User: The target is a helix-turn-helix domain protein from Bacillales: MTKLEFLRRSRGLSQVELAERLGVHPTIIVHIERGYRKPYPKIREALADFFGISEARLFHEDGWPQKVDFENVV
The starting binder is a nanobody, numbered sequentially rather than by an antibody scheme: DVQLVESGGGLVQAGGSLGLSCAASGTKSKFNSMGWYRQAPGKQREMVATSGILGYRKYADSAKGRFTISRDNAKNTVYLQMNSLKPEDTAVYYCNYKEFRPTPSDIDYWGQGTQVTVSS
Where do they meet?

Model: All structures here are computed, and each substitution's effect is inferred from a model's assessment of the interface, not measured. The nanobody's CDR1 meets the target's helical Asp49 and Phe50, its CDR2 follows the target from Leu22 to Pro26 and reaches Ile43, and its CDR3 lies against the target's Glu20 and Arg21. Each candidate is compared with the parent sequence, meaning the best design so far.

User: The binder's Phe31 rests on target Leu22, Asp49 and Phe50, Tyr56 lies along target Gly23 to Pro26, and Arg101 grazes target Arg21. True or false: F31L+Y56S+R101N weakens predicted binding.

Model: True, it is predicted to be far weaker, with no reliable placement on the target. Removing two aromatic rings may cost too much packing, but this candidate cannot separate the substitutions.

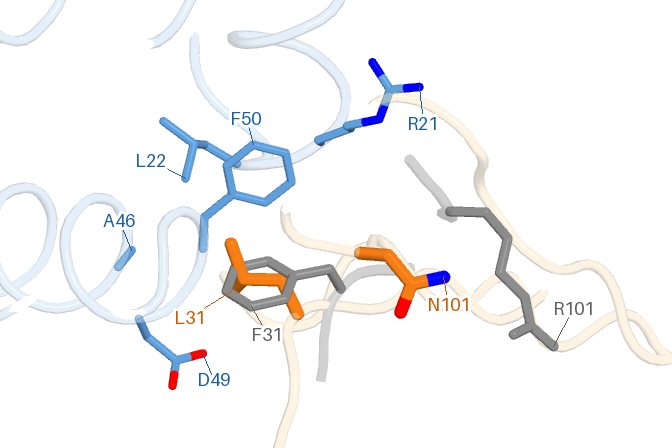
F31L and R101N near target Arg21, Leu22, Asp49 and Phe50, with old side chains gray, new ones orange and target residues blue. The close-ups each come from a single predicted structure, whose polar contacts are dashed; the description keeps to bonds found in a majority of the models.

User: The binder's Leu54 touches target Leu22, Val24 and Ile43, and makes a backbone hydrogen bond with Leu22. Does L54F outperform the parent sequence in predicted binding?

Model: No, it underperforms. The ring keeps those neighbours and adds target Ala46, and CDR3 gains contacts, but the binder's Gly55 loses its backbone bond to target Gly23. The extra bulk probably disturbs the backbone pairing.

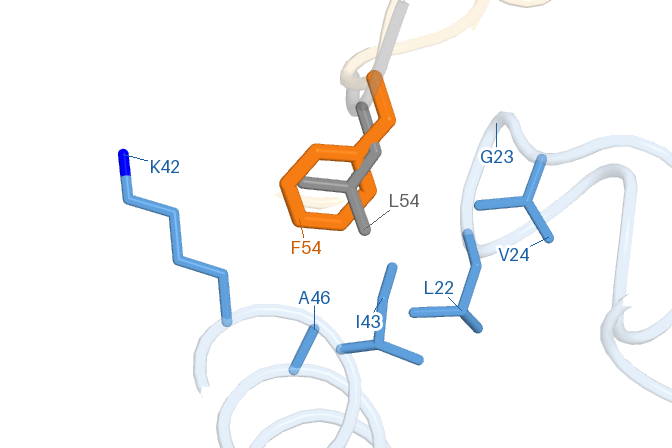
L54F among target Leu22, Val24, Ile43 and Ala46.

User: Does F31W+L54F+T103Q make the binder stickier in the model? It changes those same Phe31 and Leu54 contacts, plus Thr103, which just brushes target Arg21.

Model: No, it is predicted to be much less sticky, and no convincing complex emerges. L54F alone costs less, so the other substitutions probably add to the damage, perhaps through crowding by tryptophan.

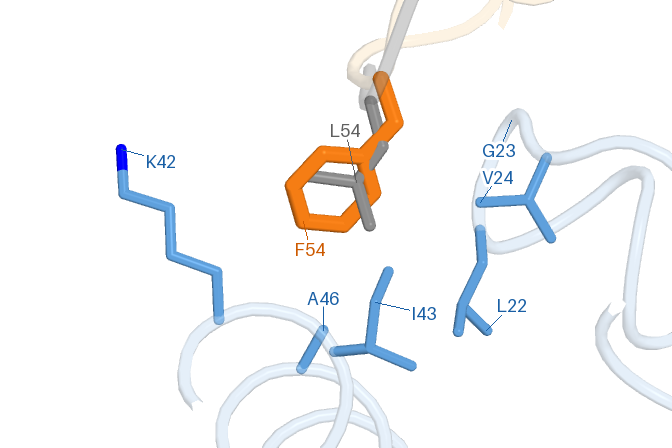
L54F beside target Leu22, Gly23, Val24 and Ile43.

User: The binder's Phe100 leans on target Glu20 and Arg21. Does F100E lose predicted affinity?

Model: Yes, a great deal, and the model cannot place the binder with confidence. Glutamate might seem a partner for Arg21, but it likely sacrifices nonpolar packing and brings a negative charge close to Glu20.

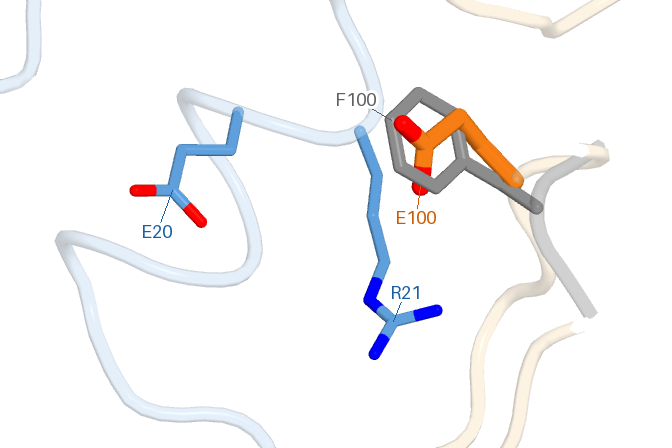
F100E next to target Glu20 and Arg21.

User: In the binder, Leu54 sits against target Leu22, Val24 and Ile43, Tyr56 against Gly23 to Pro26, and Phe100 against Glu20 and Arg21. True or false: L54K+Y56F+F100L weakens modelled binding.

Model: True, predicted binding falls sharply, leaving no trustworthy arrangement. Lysine in a hydrophobic patch is a plausible cause, though none of these substitutions is isolated here.

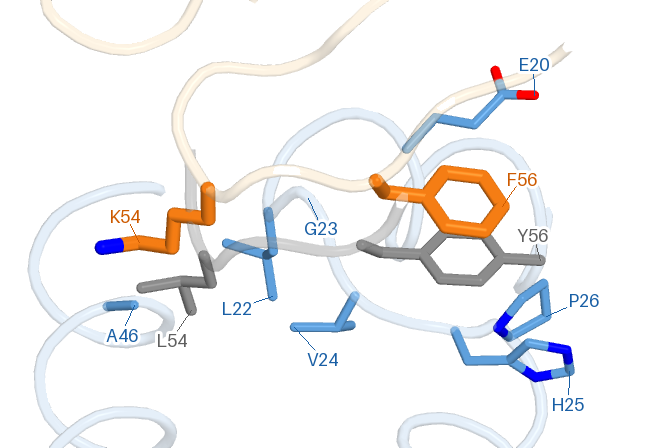
Y56F and L54K along target Leu22 to Pro26.

User: Does F31Y outperform the parent sequence in predicted binding? It adds a hydroxyl to the binder's ring that touches target Leu22, Asp49 and Phe50.

Model: No, it underperforms. Tyrosine keeps that packing and forms hydrogen bonds to target Asp49 and the backbone of Ala46, with further contacts appearing elsewhere. These gains don't explain the decline, though burying a hydroxyl may cost more than its bonds repay.

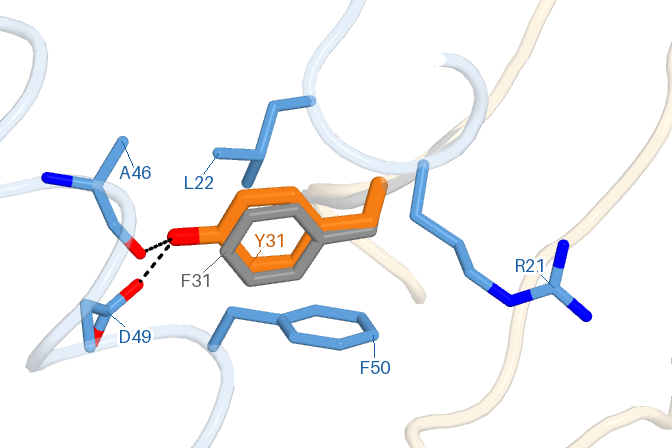
F31Y near target Leu22, Ala46, Asp49 and Phe50.

User: Does F100L alone, replacing the binder's ring on target Glu20 and Arg21, make it stickier in the model?

Model: Yes, it is predicted to be stickier, and this candidate becomes the parent sequence. Leucine keeps both contacts, while the binder's Arg101 and Thr103 gain backbone hydrogen bonds to Arg21 and its Pro104 reaches target Gly12. A smaller nonpolar side chain may let CDR3 settle closer.

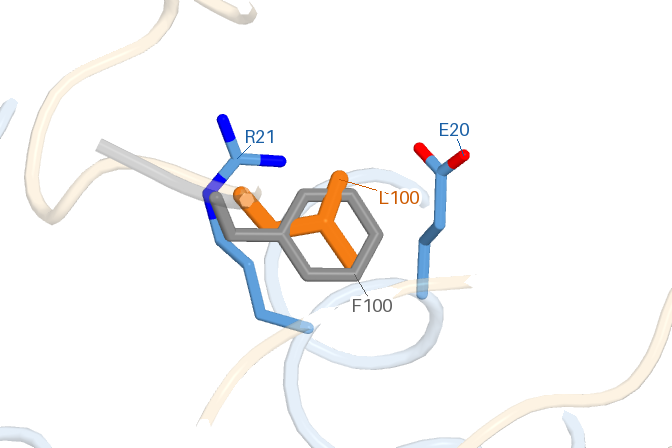
F100L against target Glu20 and Arg21.

User: The binder's Phe31 now rests on target Asp49 and Phe50, Thr103 bonds to Arg21, and Pro104 touches Gly12 and Leu13. Does F31A+T103N+P104Y lose predicted affinity?

Model: Yes, the predicted loss is large. The binder's Ala31 contacts target Ala46, Asp49 and Phe50, Tyr104 meets Arg21, and Asn103 has no stable partner. Despite new CDR1 contacts, the binder's Lys30 loses its salt bridge to Asp49, and Ile53 packing and Leu54 backbone bonding to target Leu22 disappear. The combination seems to shift the whole binder.

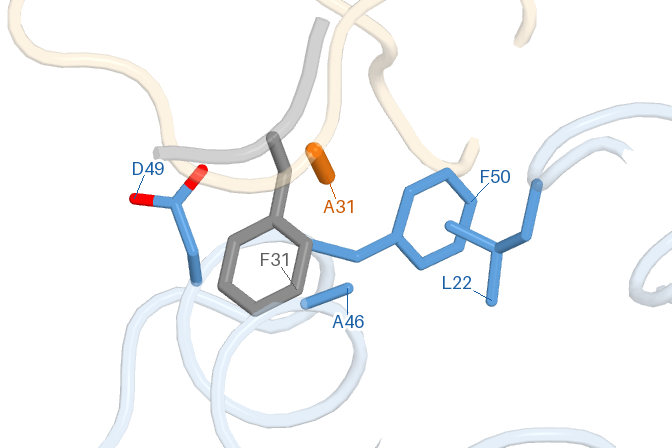
F31A near target Ala46, Asp49 and Phe50, with the old binder laid onto the new pose.

User: The binder's Ile53 presses on target Leu22. True or false: I53V weakens predicted binding.

Model: True, and by a wide margin. Valine only skims target Leu22 and Gly23, and the binder's Leu54 loses target Ile43, although other contacts form. The one carbon removed probably helps seat CDR2.

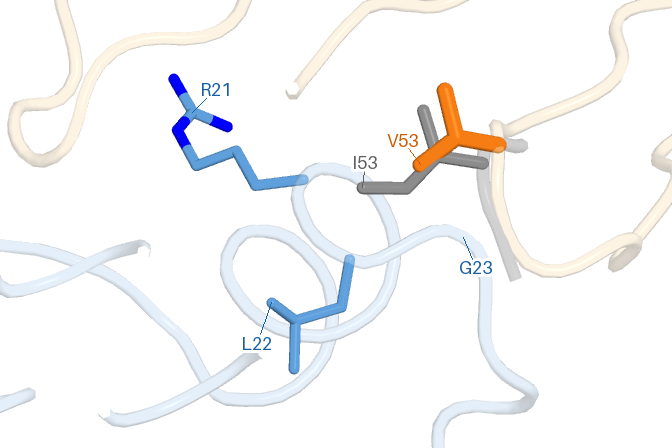
I53V beside target Leu22 and Gly23.

User: The binder's Lys98 hardly reaches target Glu20, Arg101 bonds through its backbone to Arg21, and Asp108 has no lasting contact. Does K98R+R101L+D108N outperform the parent sequence in predicted binding?

Model: Yes, it outperforms, and all three substitutions carry forward alongside F100L. Arg98 forms a salt bridge with Glu20, Leu101 keeps the backbone bond, and the binder's Ser105 adds its own to Arg21. Asn108 stays unengaged. The salt bridge may help, as may removing a positive charge near Arg21, but the credit cannot be divided.

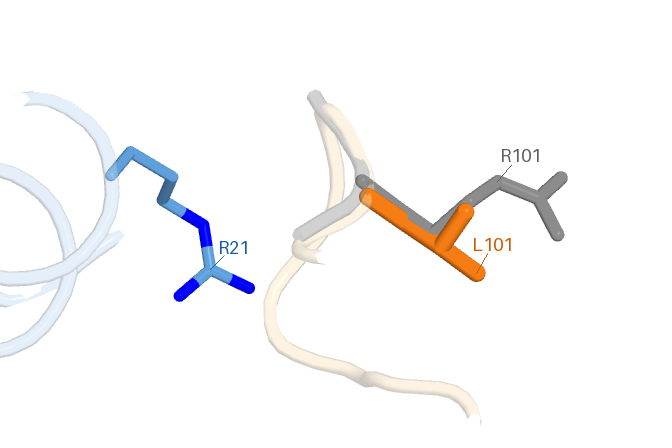
R101L next to target Arg21.

User: The binder's Tyr56 covers target Gly23 to Pro26 and pairs with the Gly23 backbone, Leu101 bonds to Arg21, and Asn108 touches nothing steadily. Does Y56G+L101K+N108D make it stickier in the model?

Model: No, it is expected to be far less sticky, with no dependable binding position. An earlier parent sequence tolerates a positive residue at 101 and aspartate at 108, so losing the tyrosine's broad surface is the likeliest cause, though unproven.

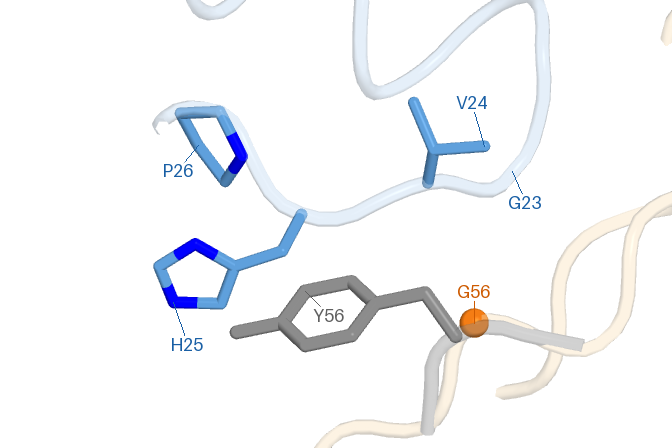
Y56G alongside target Gly23, Val24, His25 and Pro26.

User: The binder's Phe31 touches target Asp49 and Phe50, while Leu54 and Gly55 pair with the backbone of target Leu22 and Gly23. Does F31L+L54P+G55A lose predicted affinity?

Model: Yes, heavily, and the model finds no credible fit. Proline lacks a backbone NH and alanine is less flexible than glycine, so either could distort the pairing. F31L may also contribute.

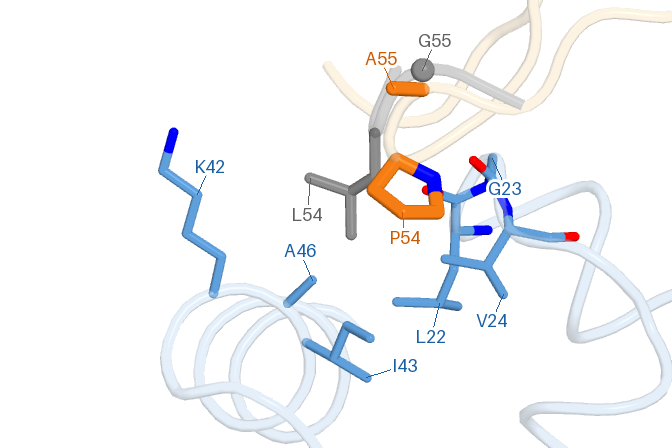
L54P and G55A near target Leu22, Gly23, Val24 and Ile43, with the variant laid onto the earlier design's pose.

User: True or false: F31R, replacing the binder's ring on target Asp49 and Phe50, weakens predicted binding.

Model: True, it is predicted to be much weaker, and its placement becomes uncertain. Arginine could in principle pair with Asp49, but a flexible, charged chain is probably a poor replacement for a ring against Phe50.

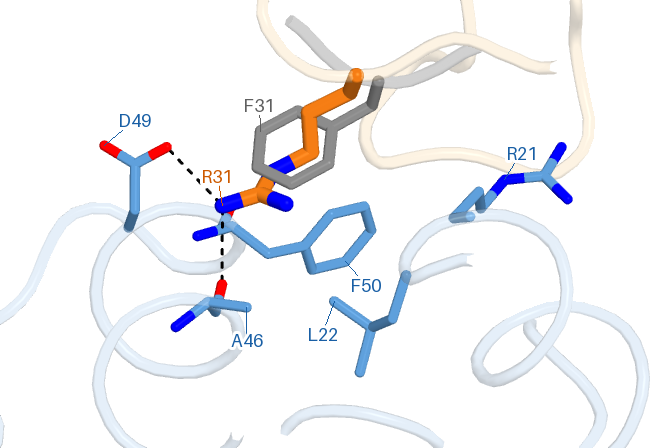
F31R near target Leu22, Asp49 and Phe50.

User: The binder's Ser105 has a backbone hydrogen bond to target Arg21. Does S105T outperform the parent sequence in predicted binding?

Model: No, they perform alike, so serine stays. Threonine keeps the bond, which presumably depends little on the side chain.

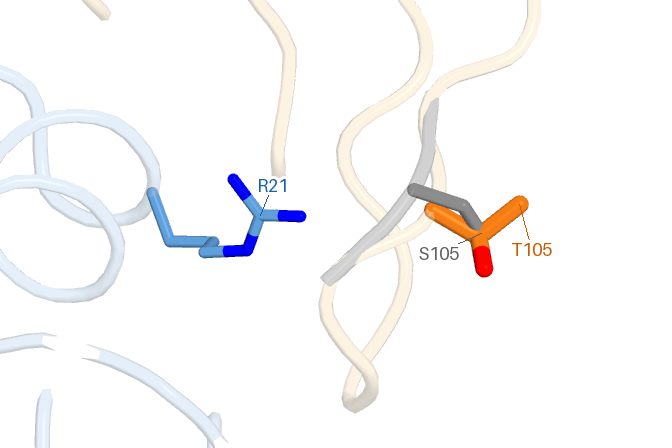
S105T beside target Arg21.

User: Does F31L by itself make the binder stickier in the model? Again, the original ring lies on target Asp49 and Phe50.

Model: No, it is predicted to be far less sticky, with no well-defined complex. Being nonpolar is apparently insufficient here, and the ring's flat shape likely matters. This substitution could account for the decline of both earlier combinations containing it.

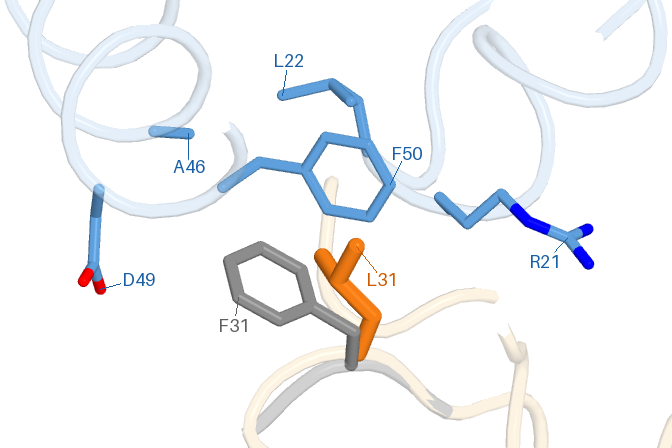
F31L near target Leu22, Asp49 and Phe50, with the variant laid onto the earlier design's pose.

User: Does S105R lose predicted affinity, given the backbone bond from the binder's Ser105 to target Arg21?

Model: No, predicted affinity is preserved, and the parent sequence stands. The bond survives even with a long, charged side chain, suggesting that this side chain points away from the interface.

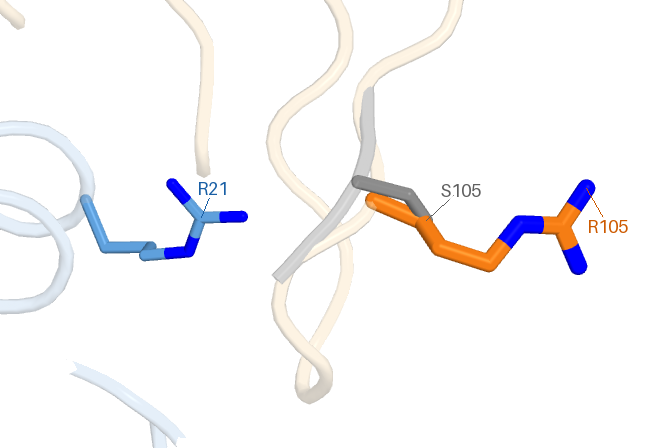
S105R beside target Arg21.

User: Which design comes out best overall?

Model: The one carrying K98R+F100L+R101L+D108N: DVQLVESGGGLVQAGGSLGLSCAASGTKSKFNSMGWYRQAPGKQREMVATSGILGYRKYADSAKGRFTISRDNAKNTVYLQMNSLKPEDTAVYYCNYRELLPTPSDINYWGQGTQVTVSS
Its predicted binding is far better than that of the starting nanobody, although the modelled interface is only moderately confident.

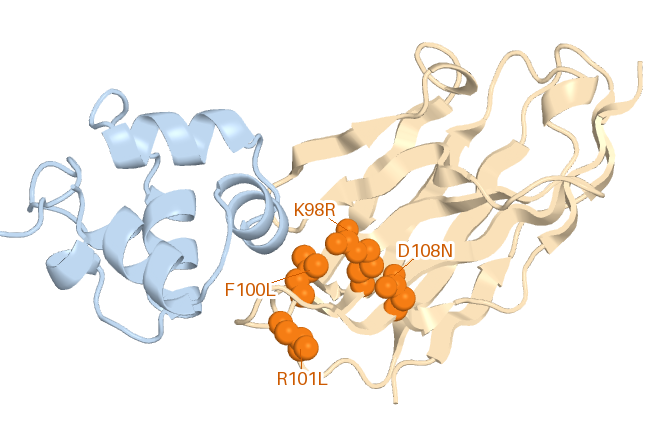
The whole final complex, with the target pale blue, the binder pale orange and side chains that differ from the start as orange spheres.

User: What does this target want from a binder?

Model: The predictions favor phenylalanine at binder position 31 against target Asp49 and Phe50, since leucine, tyrosine and arginine each do worse. Beside it, the binder's Lys30 supplies a salt bridge to Asp49, though it is never varied.

In CDR2, they favor Ile53 on target Leu22 and Leu54 against Leu22, Val24 and Ile43, with neither a smaller residue at 53 nor a ring at 54. The binder's Gly55 and Tyr56 pair with the backbone of target Gly23, and the tyrosine covers the loop through Pro26. Both look worth keeping, although they change only in combinations.

In CDR3, the predictions favor leucine at 100 over phenylalanine, and strongly over glutamate, against target Glu20 and Arg21. Arg98, paired with Glu20, is supported only together with Leu101 and Asn108. Binder positions 101, 103 and 105 hold Arg21 through backbone bonds, and 105 accepts serine, threonine or arginine. Overall, the predictions argue against putting charges in place of nonpolar packing, or adding contacts at the expense of the CDR2 backbone pairing.